Engineer: The target is Elongin-B from Aphidomorpha: MDAFMMIQRKKVTIFTDAKDNILVHELKKMISRILKVAPQNQQLFYKDEIMDENKTLSDCGLNATIAKAQSPALVGLALRMDDGEFEPLELIPYSSPPELPYVMKNQETNGQEPPM

The starting nanobody, numbered sequentially along its chain, is: EVQLVESGGGLVQAGGSLRLFCAASGFTVSSYTTAWLRQAPGKRREWVADITPDGSTYYADSVKDRFTISRDNAKNTVSLQMNSLKPEDTAIYFCARASRYNIPGKTIYVLLVDYWGQGTQVTVSS

Predicted structure:
Amino acid sequence: MDAFMMIQRKKVTIFTDAKDNILVHELKKMISRILKVAPQNQQLFYKDEIMDENKTLSDCGLNATIAKAQSPALVGLALRMDDGEFEPLELIPYSSPPELPYVMKNQETNGQEPPM
Amino acid sequence: EVQLVESGGGLVQAGGSLRLFCAASGFTVSSYTTAWLRQAPGKRREWVADITPDGSTYYADSVKDRFTISRDNAKNTVSLQMNSLKPEDTAIYFCARASRYNIPGKTIYVLLVDYWGQGTQVTVSS
């Protein structure tokens, strides 16, 4: 059965599904195709626990019964840094309302740094 | 820089209609997938609809046949027409720049979101 998730690293989020009986390693392979980061340089978290890549999603508690398209599971992603250590996990709190009024958030994001 | 600014939110009675707008700058809306997502109080952010560069549109089952996403390339805007609104549609609605991936074996969506708007509040009273 399909489990729906949002995989978040800092400001970047992947919305997707997967069979809940696949290994966590298979999820890392999907992420590798999207973000171009090898699976060994990925660390995944569910409910503040590292997801063992040799377990299924369901064995980590991430199953289709609770992870619906309208209520996806939040999966954290940390990437390995150049020094060999994983970066700290920093998630935007999608599970709680943003505290930002429209005007205040817009002013913070209107910095004059060209992206291109 | 890439920016997305939502507008058009407000209070509306159930059964009513509302049109949201997303003004994009720093990129051309016809070159990217633009998505609408929403977050109700105490809930996680939910994908609602998106429109791809080729003009294809996709909708969550919960909004299909009630919501219509469209793009105005001349104004560099994307809009969401919301009809037959229900109290459960109450949420902050976010516009997002995304990439849609077709991964073999996937039957639904894979969206990589890289830029978000600030959100606009939609409140549907009963």

Analyst: Every structure and effect here comes from computational prediction, not from measurement.

Engineer: Tell me whether the binder's p.Leu112Glu variant gains or loses predicted affinity.

Analyst: It loses predicted affinity, so the starting design remains the template. Leu112, in the binder's CDR3 loop, rests against a hydrophobic patch formed by target Val12, Ile14, Ile34 and Leu35. With glutamate, the binder cannot be placed reliably. A charge is probably costly to bury there.

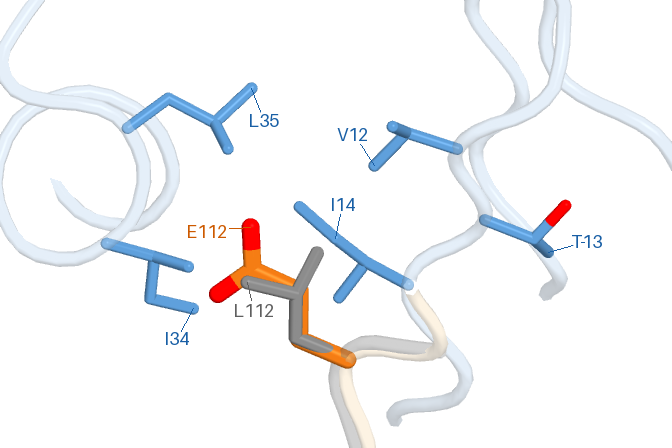
The p.Leu112Glu variant is overlaid on the template's pose, with the old side chain gray, the new one orange, and target Val12, Thr13, Ile14, Ile34 and Leu35 blue. Only one of the repeated predictions is pictured each time, with dashes for its possible hydrogen bonds; the description keeps to bonds found in a majority of the models.

Engineer: After p.Ile108Gly, is the binder expected to bind more or less avidly?

Analyst: Far more avidly, it seems, and this becomes the template. Ile108 in CDR3 lies against target Phe4 and Asp17, whereas glycine only grazes Asp17. The binder shifts, its Pro104 meeting target Arg33 and its Tyr109 making a backbone hydrogen bond to target Thr16, though some other packing is lost. Glycine's flexibility may let the loop settle better.

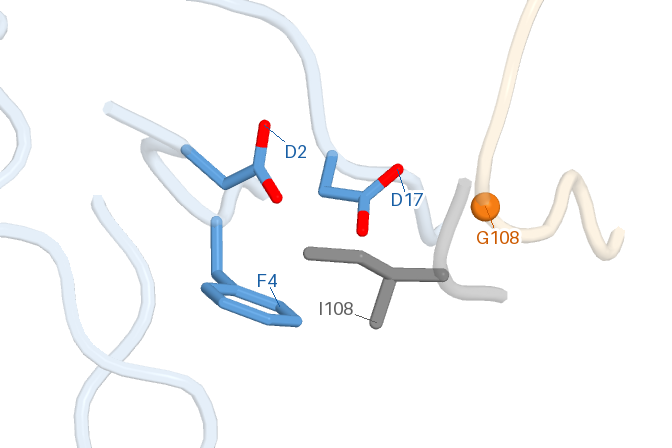
The p.Ile108Gly replacement is shown with target Asp2, Phe4 and Asp17.

Engineer: What's the likely effect of p.Pro104Tyr with p.Leu111Met?

Analyst: A predicted loss in binding. Both are in CDR3. Tyrosine keeps proline's contact with target Arg33, and methionine keeps the backbone bond to target Phe15 while adding packing against it. The binder moves, however, and its Tyr109 loses the bond to target Thr16. That may matter, but neither replacement can be blamed alone.

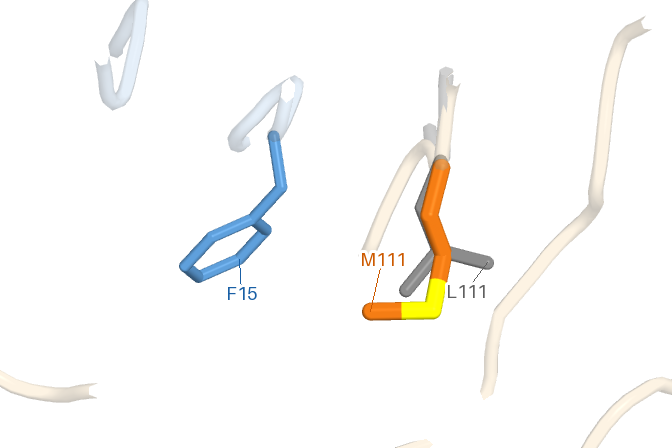
The p.Leu111Met replacement is shown beside target Phe15.

Engineer: Could you check whether p.Leu112Glu with p.Val113Glu gives the target a stronger partner than the template?

Analyst: No, a far weaker one is predicted. In CDR3, Leu112 covers the hydrophobic patch, while Val113 pairs its backbone with target Thr13 and leans on target Phe15. The variant has no dependable placement, so its contacts are unknown. Two negative charges probably suit these nonpolar surfaces poorly.

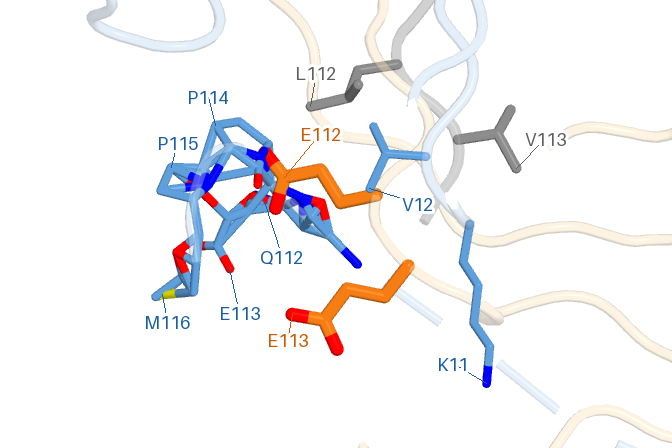
The p.Leu112Glu and p.Val113Glu variant is overlaid on the template's pose, near target Lys11, Val12 and Gln112 through Met116.

Engineer: Does the variant with p.Tyr109Leu and p.Leu112Val gain or lose affinity?

Analyst: It gains a great deal of predicted affinity and becomes the template. Leu109 gives up tyrosine's packing against target Phe4 and Thr16, but keeps the Phe15 contact and makes backbone hydrogen bonds to both Thr16 and Asp17. Val112 touches only Ile14 of the target's patch, and binder Ile103 gains contact with target Ile34. Smaller side chains may seat CDR3 better along the target's strand, though this trial cannot divide the credit.

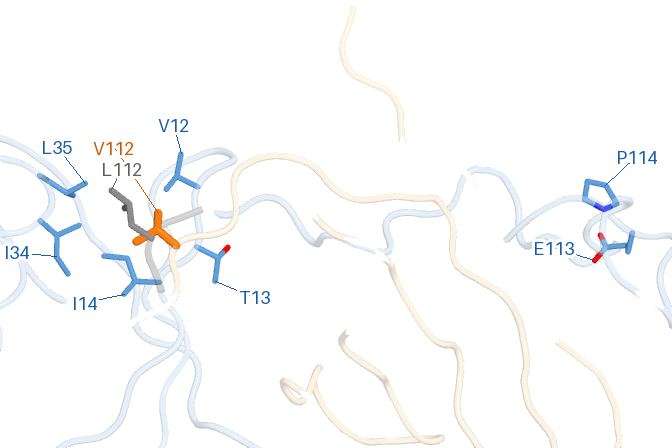
The p.Leu112Val replacement is shown with target residues including Val12, Ile14, Ile34 and Leu35.

Engineer: After p.Leu109Ile and p.Leu111Met, is binding more or less avid?

Analyst: Far less avid, the prediction suggests. Ile109 hardly reaches target Phe15 and lacks leucine's backbone bonds, while Met111 keeps its backbone pairing with Phe15. Binder Lys106 also loses its hydrogen bond to target Thr16. Isoleucine branches next to the backbone, which might distort the loop, but methionine could contribute too.

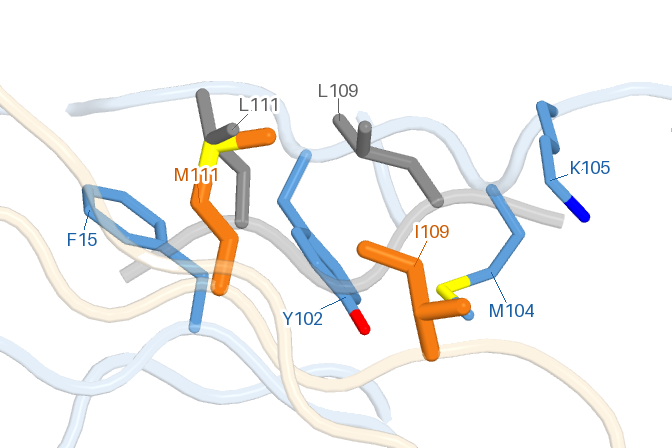
The p.Leu109Ile and p.Leu111Met replacements are shown with target Phe15, Tyr102, Met104 and Lys105, the old binder overlaid on the new pose.

Engineer: What's the likely effect of p.Lys106Asn?

Analyst: Likely a large loss in modelled binding. Lys106 in CDR3 hydrogen-bonds to target Thr16 and the Asp17 backbone, forms a salt bridge with Asp17, and lies against target Met30. Asparagine only brushes all three. It is neutral and probably too short to span the gap.

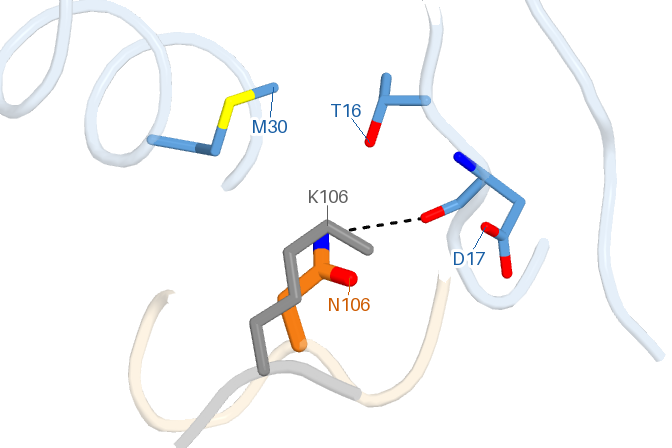
The p.Lys106Asn replacement is shown with target Thr16, Asp17 and Met30.

Engineer: Does p.Leu111Phe give the target a stronger partner than the template?

Analyst: No, a much weaker one by prediction. Phenylalanine keeps leucine's backbone bond to target Phe15 and adds packing against it. But the binder shifts, and its Arg45, Ile103 and Lys106 lose their packing with target Phe15, Ile34 and Met30, respectively. The ring seems to win one local contact at the expense of the wider fit.

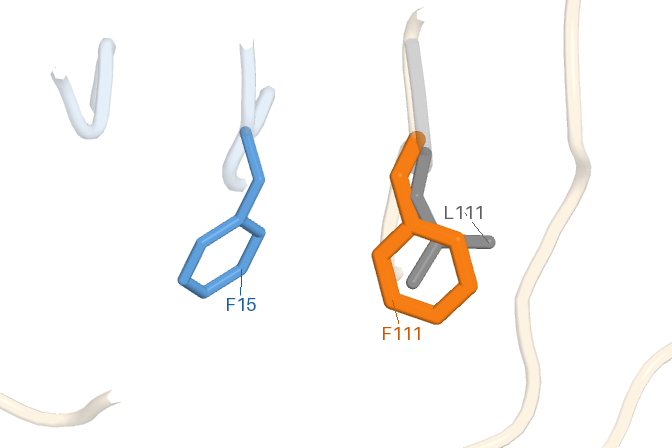
The p.Leu111Phe replacement is shown beside target Phe15.

Engineer: Tell me whether the p.Leu109Lys variant gains or loses affinity.

Analyst: Its computed affinity falls sharply. Lysine only skims target Phe15, Thr16 and Asp17, without leucine's packing or backbone bonds. A flexible, charged side chain is probably a poor match for the Phe15 ring, leaving this stretch of CDR3 unanchored.

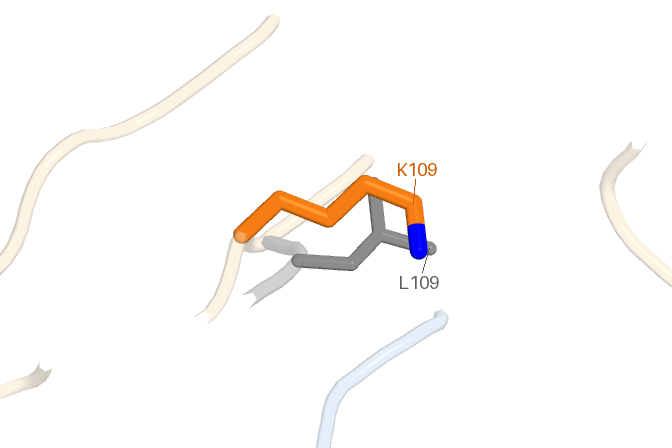
The p.Leu109Lys replacement is shown with the old binder overlaid on the new pose and no target residue near enough to draw.

Engineer: After p.Val110Trp, does the binder hold the target more or less avidly?

Analyst: Far less avidly, according to the prediction. Val110 in CDR3 touches only target Ile34. Tryptophan reaches target Ile14, Thr16, Leu27, Met30 and Ile34 and hydrogen-bonds to Thr16, while binder Lys106 loses its own bond to that threonine. The bulky ring may push the loop out of a better arrangement, so more contacts need not mean a better design.

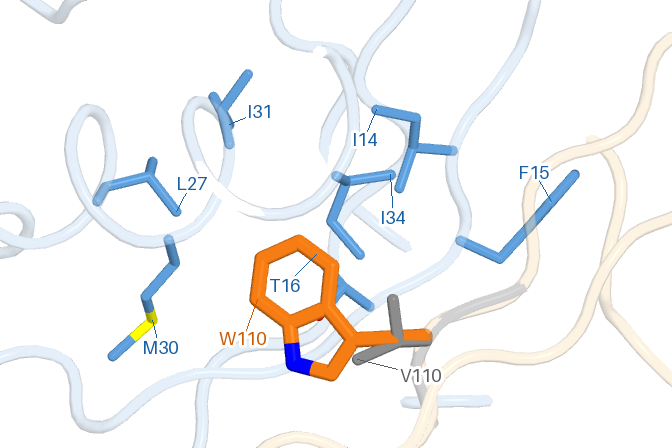
The p.Val110Trp replacement is shown with target residues including Ile14, Thr16, Leu27, Met30 and Ile34, the old binder overlaid on the new pose.

Engineer: What's the likely effect of p.Leu109Tyr?

Analyst: A large predicted loss in binding. Restoring tyrosine recovers packing with target Phe4 and Thr16 but forfeits the backbone bond to target Asp17, perhaps because the ring holds the loop away. Since binder Val112 stays in place, this trial shows that Leu109 matters in its own right.

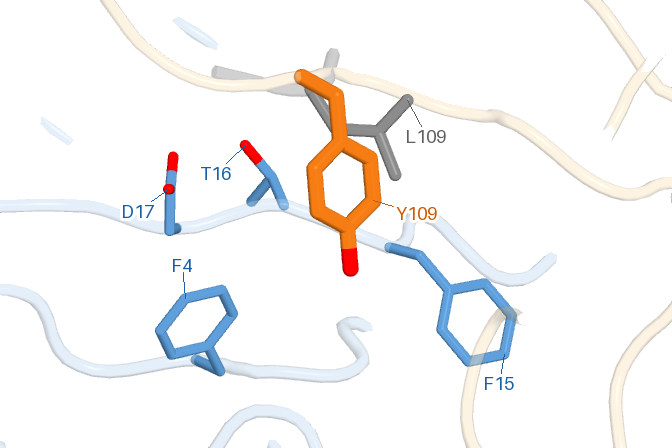
The p.Leu109Tyr replacement is shown with target Phe4, Phe15, Thr16 and Asp17.

Engineer: Could you check whether p.Ile103Phe makes a stronger partner than the template?

Analyst: Yes, a stronger partner is predicted, and it becomes the template. Ile103 in CDR3 contacts Arg33 and Ile34 on the target's helix, and phenylalanine extends that to Met30. Binder Val112 now reaches target Ile34 as binder Val110 leaves it, and binder Lys106 loses its salt bridge. The ring plausibly fits the helix's nonpolar surface better.

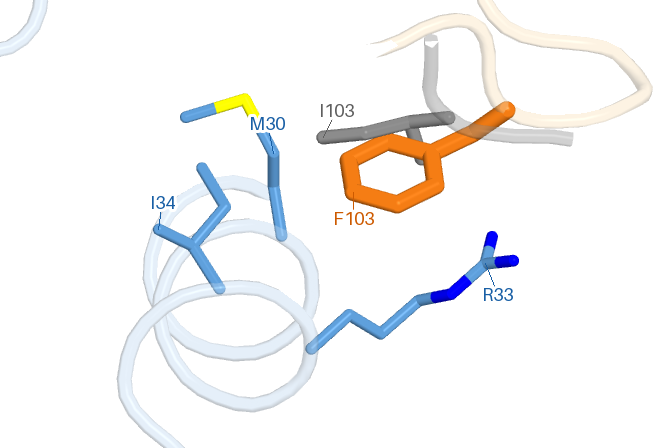
The p.Ile103Phe replacement is shown with target Met30, Arg33 and Ile34.

Engineer: Does the p.Phe103Gln variant gain or lose affinity?

Analyst: It loses a great deal of predicted affinity. Glutamine still touches target Met30 and hydrogen-bonds to Arg33, but no longer packs against Arg33 or Ile34. The binder's framework residues Arg44, Arg45 and Glu46 each lose a contact too. A polar bond apparently cannot replace hydrophobic cover on this helix.

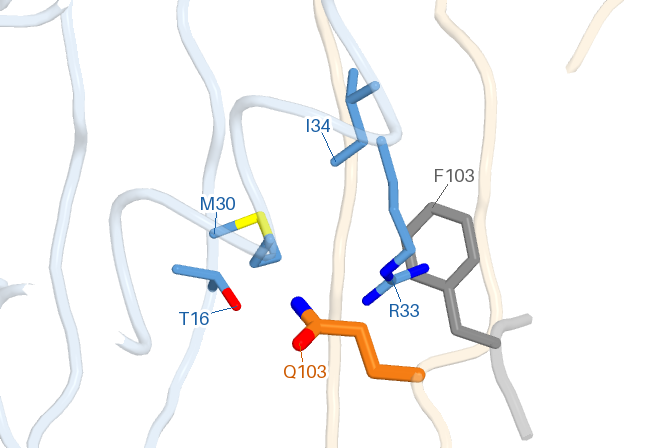
The p.Phe103Gln replacement is shown with target Thr16, Met30, Arg33 and Ile34.

Engineer: After p.Phe103Leu, is binding more or less avid?

Analyst: Apparently neither; predicted binding looks about the same, and the template keeps Phe103. Leucine contacts target Arg33 and Ile34 but not Met30, while binder Lys106 regains its salt bridge and loses its bond to target Thr16. The Met30 contact therefore seems dispensable. Isoleucine touches the same two residues as leucine, so these contacts don't explain its poorer showing.

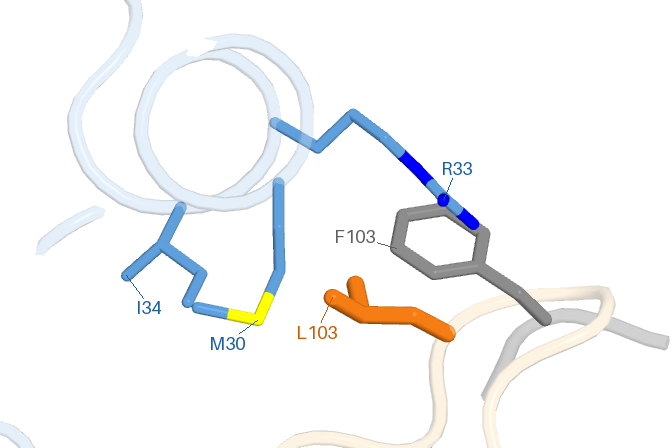
The p.Phe103Leu replacement is shown with target Met30, Arg33 and Ile34.

Engineer: What's the likely effect of p.Leu109Val?

Analyst: Likely a large loss in computed binding. Valine scarcely meets target Phe15 and Thr16, and leucine's backbone bonds disappear. Being hydrophobic is evidently not enough here. Leucine's length, and its branching farther from the backbone, probably matter as well.

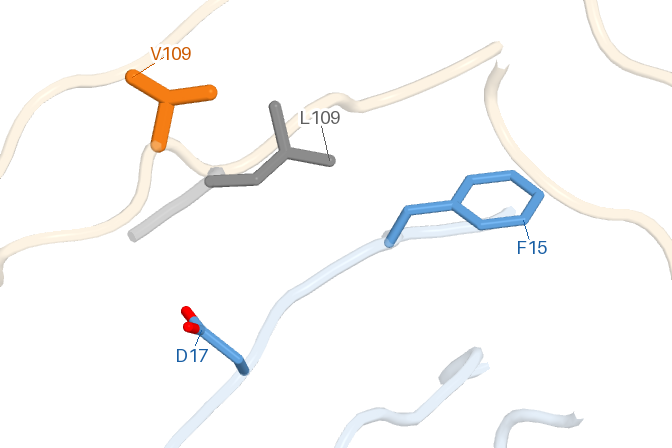
The p.Leu109Val replacement is shown with target Phe15 and Asp17.

Engineer: Do p.Gly108Ser and p.Val112Gln together give the target a stronger partner?

Analyst: No, a far weaker one is expected. Serine adds hydrogen bonds to target Asp17, which glycine hardly touches, but binder Lys106 loses its hydrogen bonds to target Thr16 and Asp17. Glutamine keeps valine's contact with target Ile14 and loses Ile34. A rearranged loop, a polar group on the hydrophobic patch, or both could be responsible.

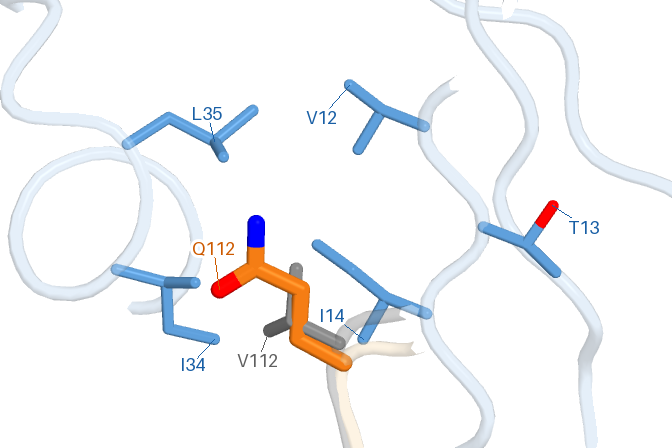
The p.Val112Gln replacement is shown with target Val12, Thr13, Ile14, Ile34 and Leu35.

Engineer: Tell me whether the variant with p.Tyr101Phe and p.Leu109Tyr gains or loses affinity.

Analyst: Predicted affinity drops steeply. Phe101 in CDR3 keeps tyrosine's contact with target Ile34, while Tyr109 again trades the backbone bond to target Asp17 for extra packing. Since p.Leu109Tyr alone does badly in an earlier template, it is the likelier cause, and the effect of p.Tyr101Phe stays unresolved.

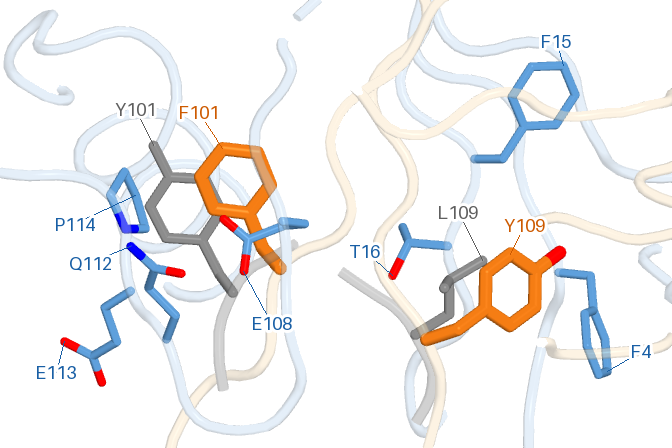
The p.Leu109Tyr and p.Tyr101Phe replacements are shown with target residues including Phe4, Phe15 and Thr16.

Engineer: Which design ranks best overall?

Analyst: The one carrying p.Ile103Phe, p.Ile108Gly, p.Tyr109Leu and p.Leu112Val. Its interface is confidently modelled, and its predicted binding is far better than the starting design's. Its sequence is: EVQLVESGGGLVQAGGSLRLFCAASGFTVSSYTTAWLRQAPGKRREWVADITPDGSTYYADSVKDRFTISRDNAKNTVSLQMNSLKPEDTAIYFCARASRYNFPGKTGLVLVVDYWGQGTQVTVSS

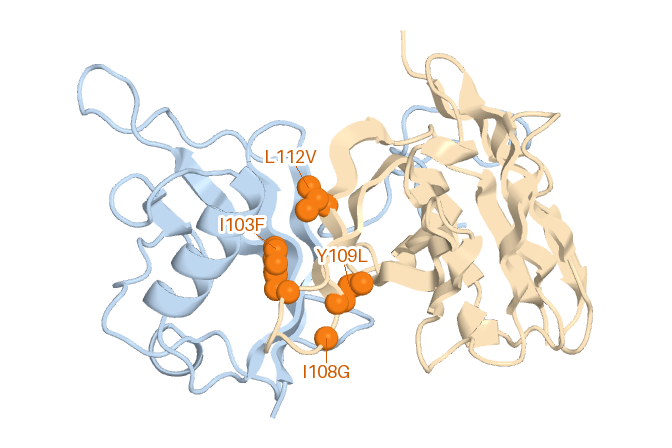
The final complex is shown with the target pale blue, the binder pale orange, and side chains that differ from the start as orange spheres.

Engineer: What does this target want from a binder?

Analyst: The predictions favor a CDR3 that runs along the target's strand from Thr13 to Asp17, held by backbone bonds from binder Leu109, Leu111 and Val113. They favor leucine specifically at 109, glycine over isoleucine at 108, and lysine's long reach at 106, although its salt bridge seems optional. Against the target's helix they prefer phenylalanine or leucine at binder position 103, with a nonpolar residue such as valine at 112 facing target Ile14 and Ile34. The binder's framework adds contacts, including Leu37, Arg45 and Trp116 around target Phe15, but no trial varies them.

The predictions disfavor charged or polar side chains at binder positions 103, 109 and 112, a shorter residue at 106, and bulky rings from 109 to 111, even when those rings touch more of the target.